Biochemist: What is the target, and how does the starting design sit on it?

Structural biologist: It is a glyoxalase-like domain protein from Aquisphaera, possibly just one domain of it. All structures and binding effects here are computed, with no experimental test.

Biochemist: The target sequence is MIHPETTPAPTTDIPGPDLFMTVIRVADWQASLRWYADVLGLLPIRTDPTRGFALLAAGTGRLALQSRRAGEPNARACDLPRLVFLVPDADAEYRRLAARGVSVTPPAENTRESYLEIRLHDPDGIPLSLFSWTSPDADPTARPGD

The starting minibinder is SEEEAAKRMKDILKEYFGEELKRRIGEARLEMLYEFLKTPEGRKLTKEWFKRRFPEFYEKYLKQ

Co-folded model of the target and the binder:
């Protein structure tokens, strides 16, 4: 039984929260903005110099850079988030970044989870991963009808 | 004027690169980019991004 265009049921199904952006604390928001734009190709879409803030588009996500205030301590390494970016081909990203002199780990494959990963750090030591799926079956967005 | 510069750059991007930007960052962030172009900083950063990533497009449409 299908009602293709005529019978919207009343619904209380409200989508859960949408992660609008991730904010990281950085020593110098302008330097970090340049680094992310140059190294990862993220597109700046807003700045607020009086607050020391920049916002970059990261595919369908948003990464915000907020300068630390004078005297604000650096976070401990164990307290830093890891930022994980999906790319089409992590090995190609490795070759590109290594050729530019960026310190990046060689591609490491996780055969159980079917992905290839490289790791690097941003200027503030924030750990980053770039990964790609190595199998179409591993990509959770590829399942039809789910 | 700032508004004229913003409109000129937005019109160029919409006509010649708008579908590609939309695929890269989606409509919501693309609208944020268009709003950002109303500032001199937004136009400067956008030109620099295109100069690095799409230099032929930059030279033809954005260098001025």
């Amino acid at each position: 039984m299908i009602h293709p265009e005529t019978t919207p049921a009343p619904t209380t199904d409200i989508p859960g929260p949408d992660l609008f952006m991730t904010v990281i604390r950085v020593a110098d928001w302008q330097a970090s903005l340049r680094w992310y734009a140059d190294v990862l190709g993220l597109l700046p879409i807003r700045t607020d110099p009086t607050r020391g803030f920049a916002l970059l588009a990261a595919g369908t996500g948003r990464l915000a850079l907020q300068s630390r205030r004078a005297g604000e301590p650096n976070a401990r390494a164990c307290d830093l988030p890891r930022l994980v970016f999906l790319v089409p081909d992590a090995d190609a990203e490795y070759r590109r970044l290594a050729a530019r002199g960026v310190s990046v780990t060689p591609p490491a494959e996780n055969t159980r989870e079917s992905y290839l990963e490289i790791r690097l750090h941003d200027p503030d030591g924030i750990p980053l991963s770039l990964f790609s799926w190595t199998s179409p079956d591993a990509d959770p967005t590829a399942r039809p009808g789910d | 004027s700032e508004e004229e510069a913003a409109k000129r750059m937005k019109d160029i991007l919409k006509e010649y690169f708008g579908e590609e930007l939309k695929r890269r960052i989606g409509e919501a962030r693309l609208e944020m980019l268009y709003e950002f172009l109303k500032t001199p900083e937004g136009r400067k950063l956008t030109k620099e991004w295109f100069k690095r990533r799409f230099p032929e497009f930059y030279e033809k449409y954005l260098k001025q």

Structural biologist: Its three helices meet the target. The first sets Ile25 against target Ala57. The second lays Arg29, Met32, Leu33 and Phe36 around target Ile45. The third brings Leu45, Trp49, Arg52 and Arg53 to the target's stretch from Leu33 to Pro44.

Biochemist: Take a binder mutant with valine in place of Leu21 and tyrosine in place of Glu41.

Structural biologist: The modelled interaction gets much weaker, with no reliable placement. Leu21 and Glu41 only graze target Leu43 and Thr47, so their contacts explain little.

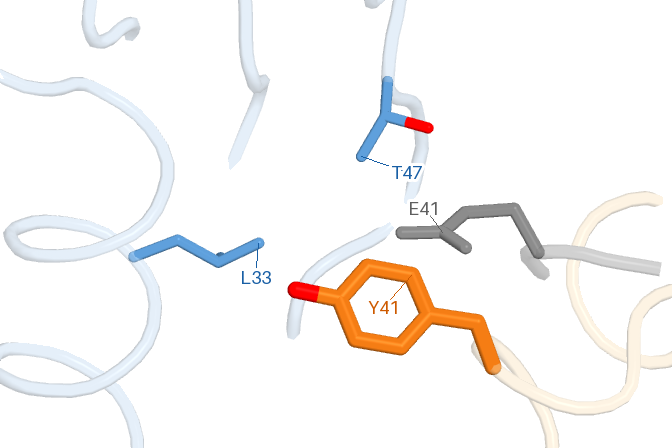
Tyrosine in place of Glu41 near target Leu33 and Thr47, with the old side chain gray, the new orange and target residues blue. These views use one predicted model apiece and draw its polar contacts as dashes; the discussion ignores those that don't recur across predictions.

Biochemist: Tyrosine in place of Trp49?

Structural biologist: That weakens the modelled interaction. Tryptophan hydrogen-bonds to the target backbone at Gly41 and Leu42. Tyrosine touches target Ala37 but keeps only the Gly41 bond, which may explain the loss.

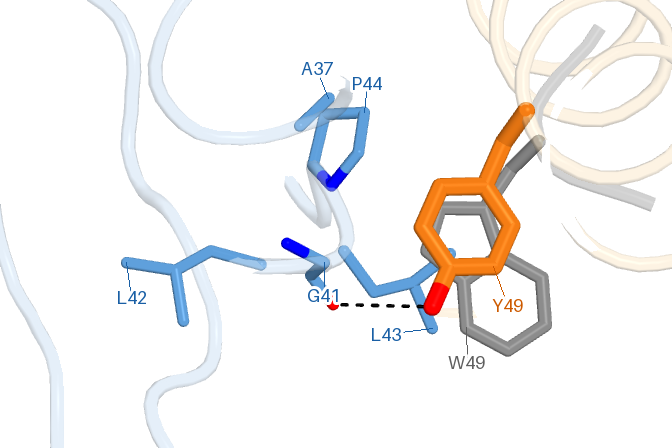
Tyrosine in place of Trp49, beside target Gly41, Leu42 and Leu43.

Biochemist: Leucine in place of Ile25?

Structural biologist: The modelled interaction becomes far weaker. The side chain trades target Ala57 for Leu43, and binder Leu33 loses target Ile45. These residues are isomers, so branching probably matters.

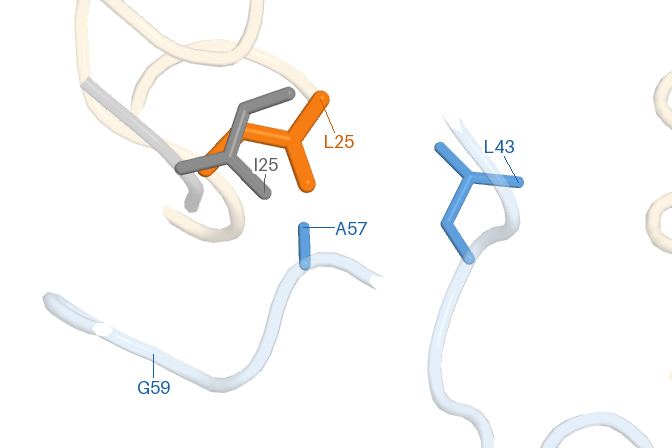
Leucine in place of Ile25, near target Leu43 and Ala57.

Biochemist: Asparagine in place of Arg52?

Structural biologist: The modelled interaction gets stronger. Arginine's salt bridge to target Asp38 gives way to a faint touch, so the contacts don't explain the gain. This mutant becomes the template for further changes.

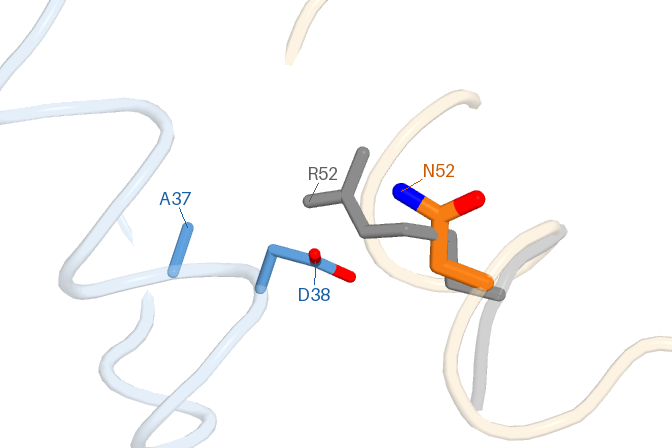
Asparagine in place of Arg52, near target Ala37 and Asp38.

Biochemist: Phenylalanine in place of Leu21, with tyrosine in place of Arg29?

Structural biologist: A much weaker modelled interaction results. Phe21 rests on target Leu43 and Tyr29 hydrogen-bonds to target Arg62, but arginine's contacts with target Ala57, Gly59 and Thr60 vanish. Either ring could be responsible.

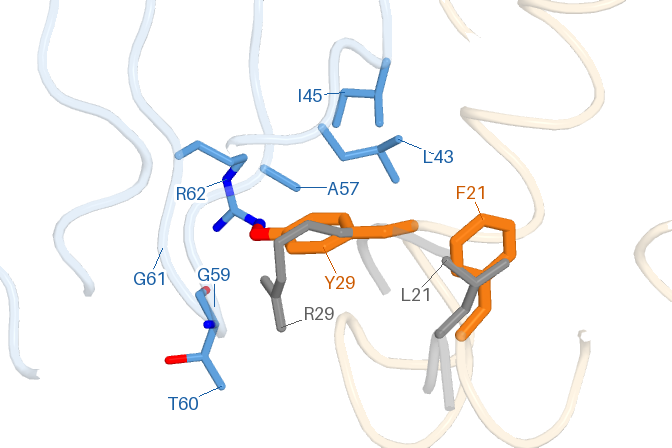
Tyrosine in place of Arg29 and phenylalanine in place of Leu21, near target Leu43, Ile45 and Arg62.

Biochemist: And tyrosine in place of Trp49, now alongside Asn52?

Structural biologist: Again the modelled interaction weakens. Tyrosine touches target Leu42 but lacks tryptophan's hydrogen bond to its backbone, and binder Leu33 again leaves target Ile45. The larger ring seems to fit better.

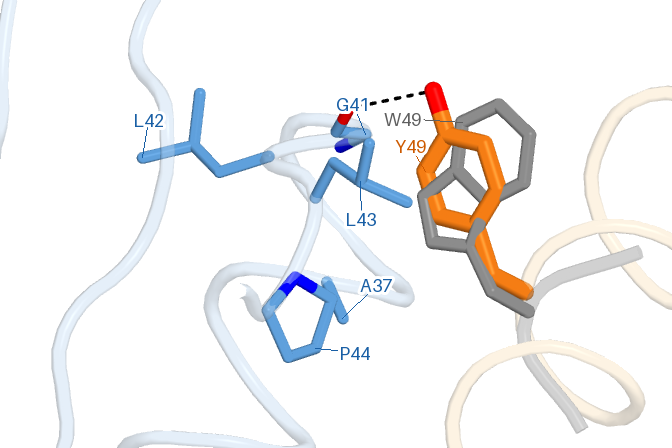
Tyrosine in place of Trp49, beside target Gly41, Leu42 and Leu43.

Biochemist: Glutamine in place of both Arg24 and Ile25?

Structural biologist: The modelled interaction is far weaker, and the binder's position uncertain. Arg24 only brushes target Gly59, so I suspect the polar replacement for Ile25, against nonpolar target Ala57.

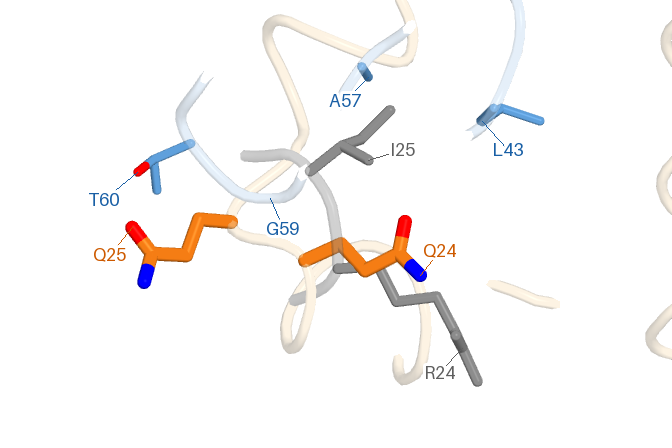
Glutamine in place of Arg24 and Ile25, overlaid on the template's pose near target Ala57 and Gly59.

Biochemist: Proline in place of Leu21, and tyrosine in place of Leu33?

Structural biologist: Together they greatly weaken the modelled interaction. Tyr33 keeps leucine's contacts with target Leu43 and Ile45, but Pro21 makes no lasting contact, and binder Ile25 and Arg29 leave target Ala57. Proline may distort the first helix.

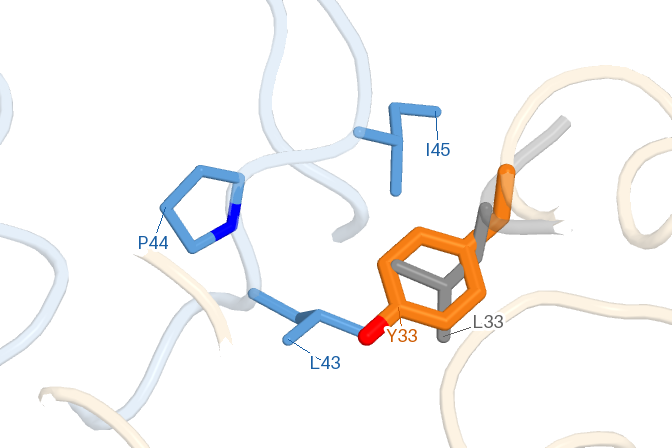
Tyrosine in place of Leu33, beside target Leu43 and Ile45.

Biochemist: Tyrosine in place of Arg24, with methionine in place of Phe36?

Structural biologist: The modelled interaction gets much weaker, without a dependable arrangement. Phe36 lies along the target strand from Pro44 to Thr47, which flexible methionine may cover poorly, though Tyr24 could contribute.

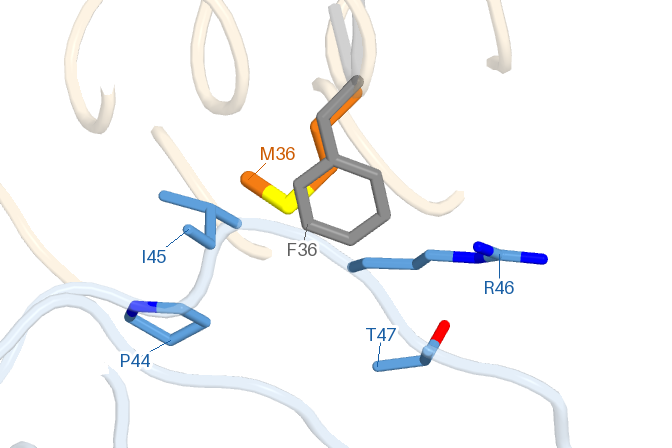
Methionine in place of Phe36, overlaid on the template's pose by target Pro44 to Thr47.

Biochemist: Leucine in place of Glu41, and alanine in place of Arg53?

Structural biologist: This pair leaves the modelled interaction far weaker and the docking unresolved. In the template, Glu41 hydrogen-bonds to target Thr47, which leucine's side chain cannot do, and Arg53 covers target Gly41. Either loss might matter.

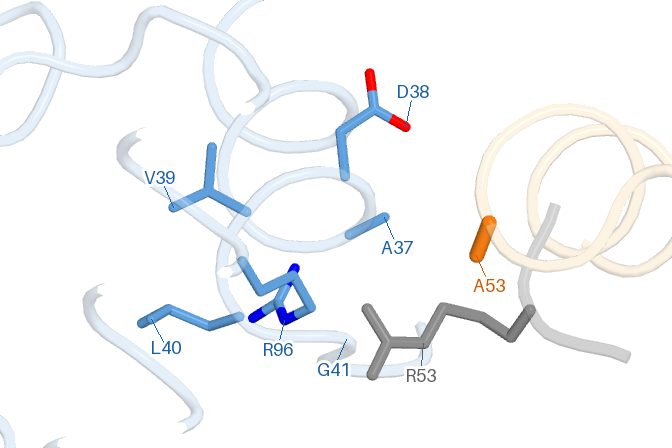
Alanine in place of Arg53, near target Asp38, Gly41 and Arg96.

Biochemist: Tyrosine in place of Phe36, alone?

Structural biologist: The modelled interaction weakens sharply, and no trustworthy complex emerges. Only a hydroxyl is added, so the site along target Pro44 to Thr47 may lack room or a partner for it.

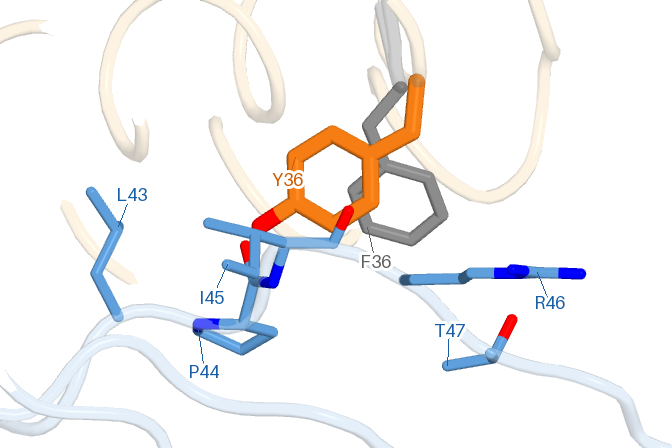
Tyrosine in place of Phe36, overlaid on the template's pose by target Pro44 to Thr47.

Biochemist: Isoleucine in place of Arg24, with glutamine in place of Glu41?

Structural biologist: Here the modelled interaction is much weaker. Ile24 still skims target Gly59, and Gln41 keeps the hydrogen bond to target Thr47. Binder Leu33 loses target Ile45, but the cause is unclear.

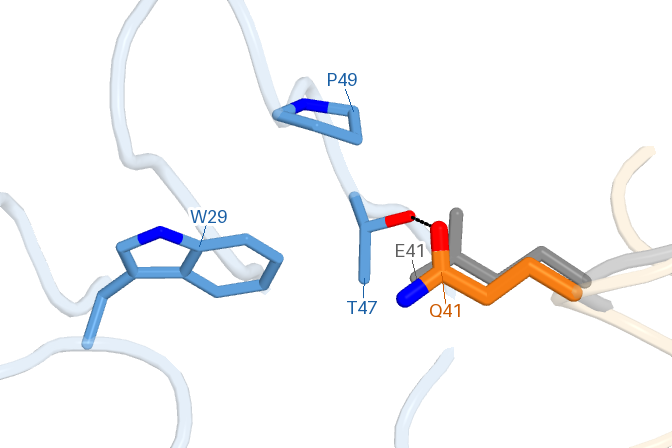
Glutamine in place of Glu41, near target Trp29, Thr47 and Pro49.

Biochemist: Phenylalanine in place of Leu33, and tryptophan in place of Phe36?

Structural biologist: The modelled interaction turns far weaker. Trp36 covers the same strand, but Phe33 loses target Leu43, and binder Ile25 and Arg29 slip off target Ala57. The added bulk may displace the helices.

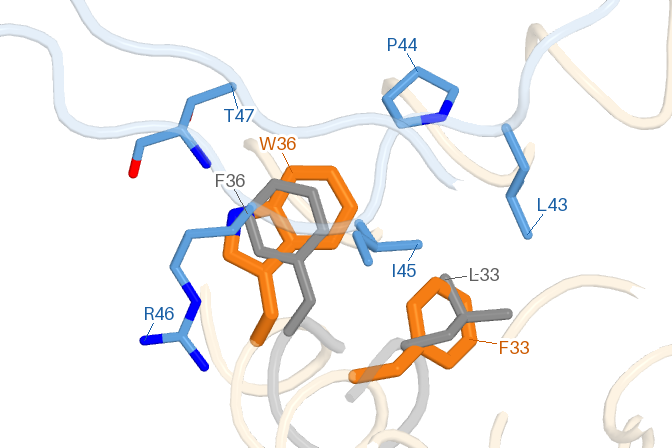
Tryptophan in place of Phe36 and phenylalanine in place of Leu33, along target Leu43 to Thr47.

Biochemist: Threonine in place of Leu33, with valine in place of Arg53?

Structural biologist: They make the modelled interaction much weaker, with no settled binding mode. Leu33 covers target Leu43 and Ile45, and Arg53 covers target Gly41. Both replacements are shorter and less suited to helices, so either could hurt.

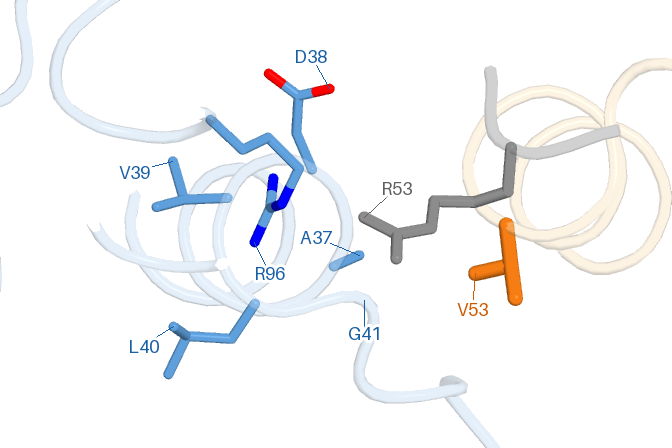
Valine in place of Arg53, overlaid on the template's pose near target Asp38, Gly41 and Arg96.

Biochemist: Glutamate in place of Leu21, plus leucine in place of Ile25?

Structural biologist: The modelled interaction weakens greatly, and the placement is doubtful. Leu25 already fares badly alone, and a charge near greasy target Leu43 evidently offers no rescue.

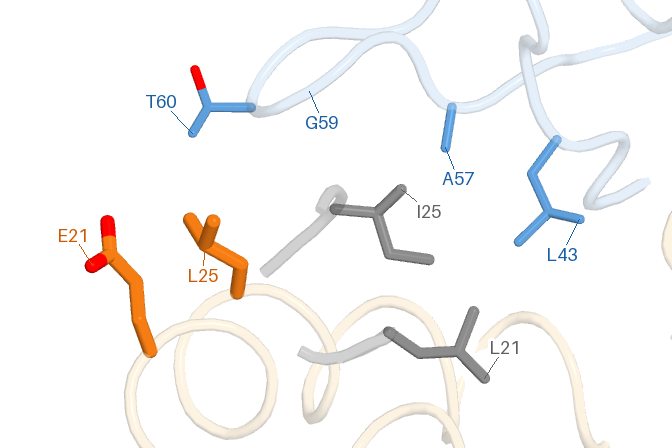
Leucine in place of Ile25 and glutamate in place of Leu21, overlaid on the template's pose near target Leu43 and Ala57.

Biochemist: Glutamate in place of Phe36?

Structural biologist: That gives a far weaker modelled interaction and no convincing fit. The ring spanning target Pro44 to Thr47 becomes a carboxylate, probably costly to bury even near target Arg46.

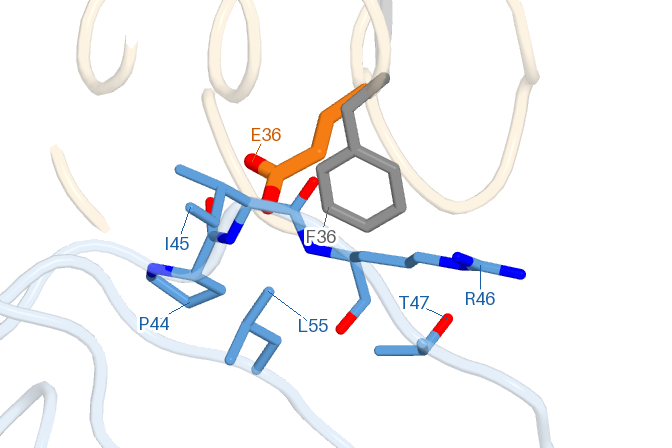
Glutamate in place of Phe36, overlaid on the template's pose by target Pro44 to Thr47.

Biochemist: Methionine in place of Arg29?

Structural biologist: The modelled interaction is essentially unchanged. Methionine keeps arginine's packing against target Ile45, Ala57, Thr60 and Arg62. Losing the hydrogen bonds to the target backbone at Gly59 and Thr60 may be offset by removing a positive charge beside Arg62. The template retains Arg29.

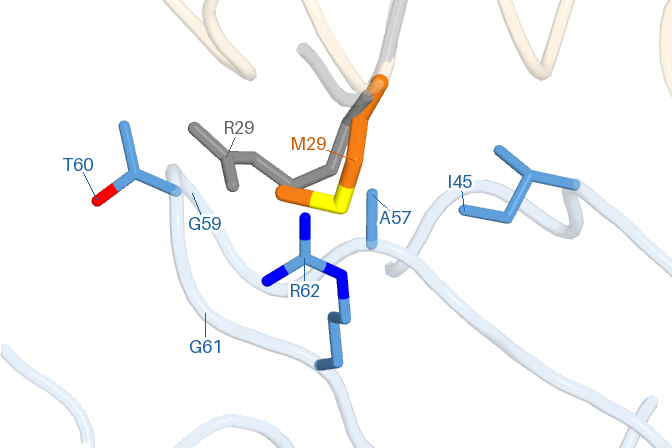
Methionine in place of Arg29, among target Ile45, Ala57, Thr60 and Arg62.

Biochemist: Glutamate in place of Met32, with arginine in place of Asn52?

Structural biologist: The modelled interaction strengthens. Methionine touches target Ile45 and Arg62; glutamate keeps the Ile45 contact and forms a salt bridge with Arg62. Arg52 regains its bridge to target Asp38. Both changes enter the template.

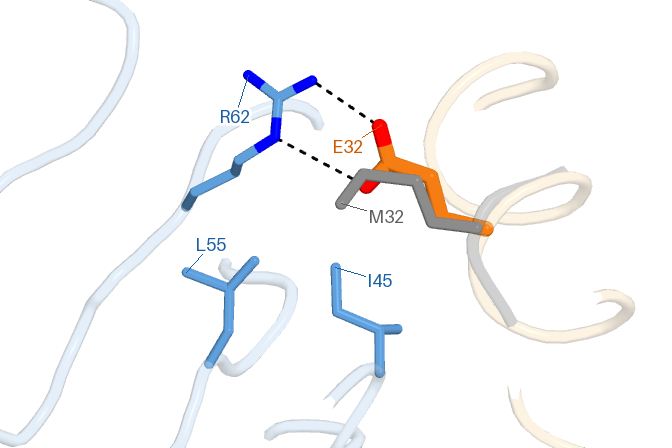
Glutamate in place of Met32, near target Ile45, Leu55 and Arg62.

Biochemist: Asparagine in place of Arg29, and glutamine in place of Arg53?

Structural biologist: The modelled interaction gets far weaker, with no clear docking position. Asparagine may be too short to span target Ala57, Thr60 and Arg62, while Arg53's hydrogen bond to the target backbone at Asp38 is also at stake.

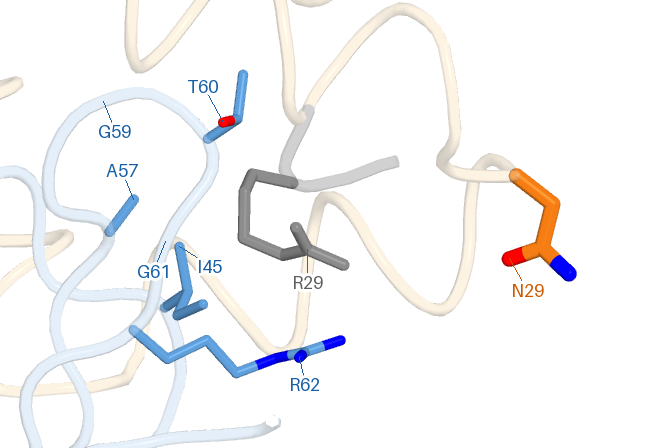
Asparagine in place of Arg29, overlaid on the template's pose near target Ala57, Thr60 and Arg62.

Biochemist: Which design comes out best?

Structural biologist: The template with Glu32 and Arg52: SEEEAAKRMKDILKEYFGEELKRRIGEARLEELYEFLKTPEGRKLTKEWFKRRFPEFYEKYLKQ

Its modelled interaction is far stronger than the starting design's, and its interface is confidently predicted. With Arg52 restored, the only net change is glutamate in place of Met32, which therefore earns the credit, probably by pairing with target Arg62.

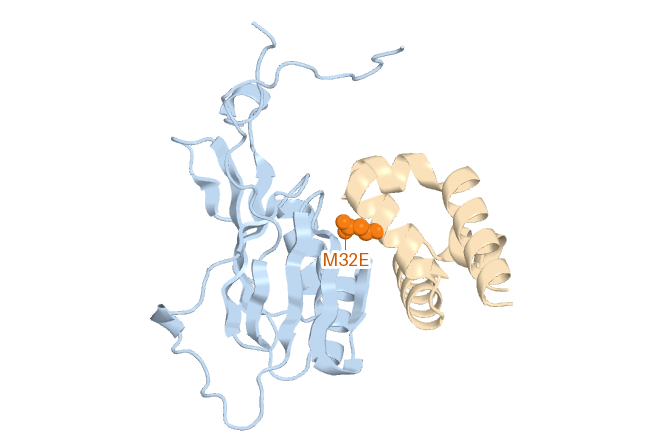
The final complex, target pale blue and binder pale orange, with Glu32, which differs from the start, as orange spheres.

Biochemist: So what does this target want from a binder?

Structural biologist: The predictions favor nonpolar side chains of particular shapes along its exposed strand: phenylalanine at binder position 36 over target Pro44 to Thr47, and isoleucine at 25 against target Leu43 and Ala57. Binder Leu33 and Leu45 add packing, though neither is changed alone. Position 49 prefers tryptophan, bonding to the target backbone at Gly41 and Leu42.

Around that core, they favor glutamate at 32 facing target Arg62, and a long, flexible arginine or methionine at 29. The salt bridge from binder Arg52 appears dispensable. They disfavor tyrosine at 36 or 49, glutamate at 36 and leucine at 25. Binder positions 21, 24, 41 and 53 change only in pairs, always with much weaker predicted binding, so keeping their original residues is the cautious choice.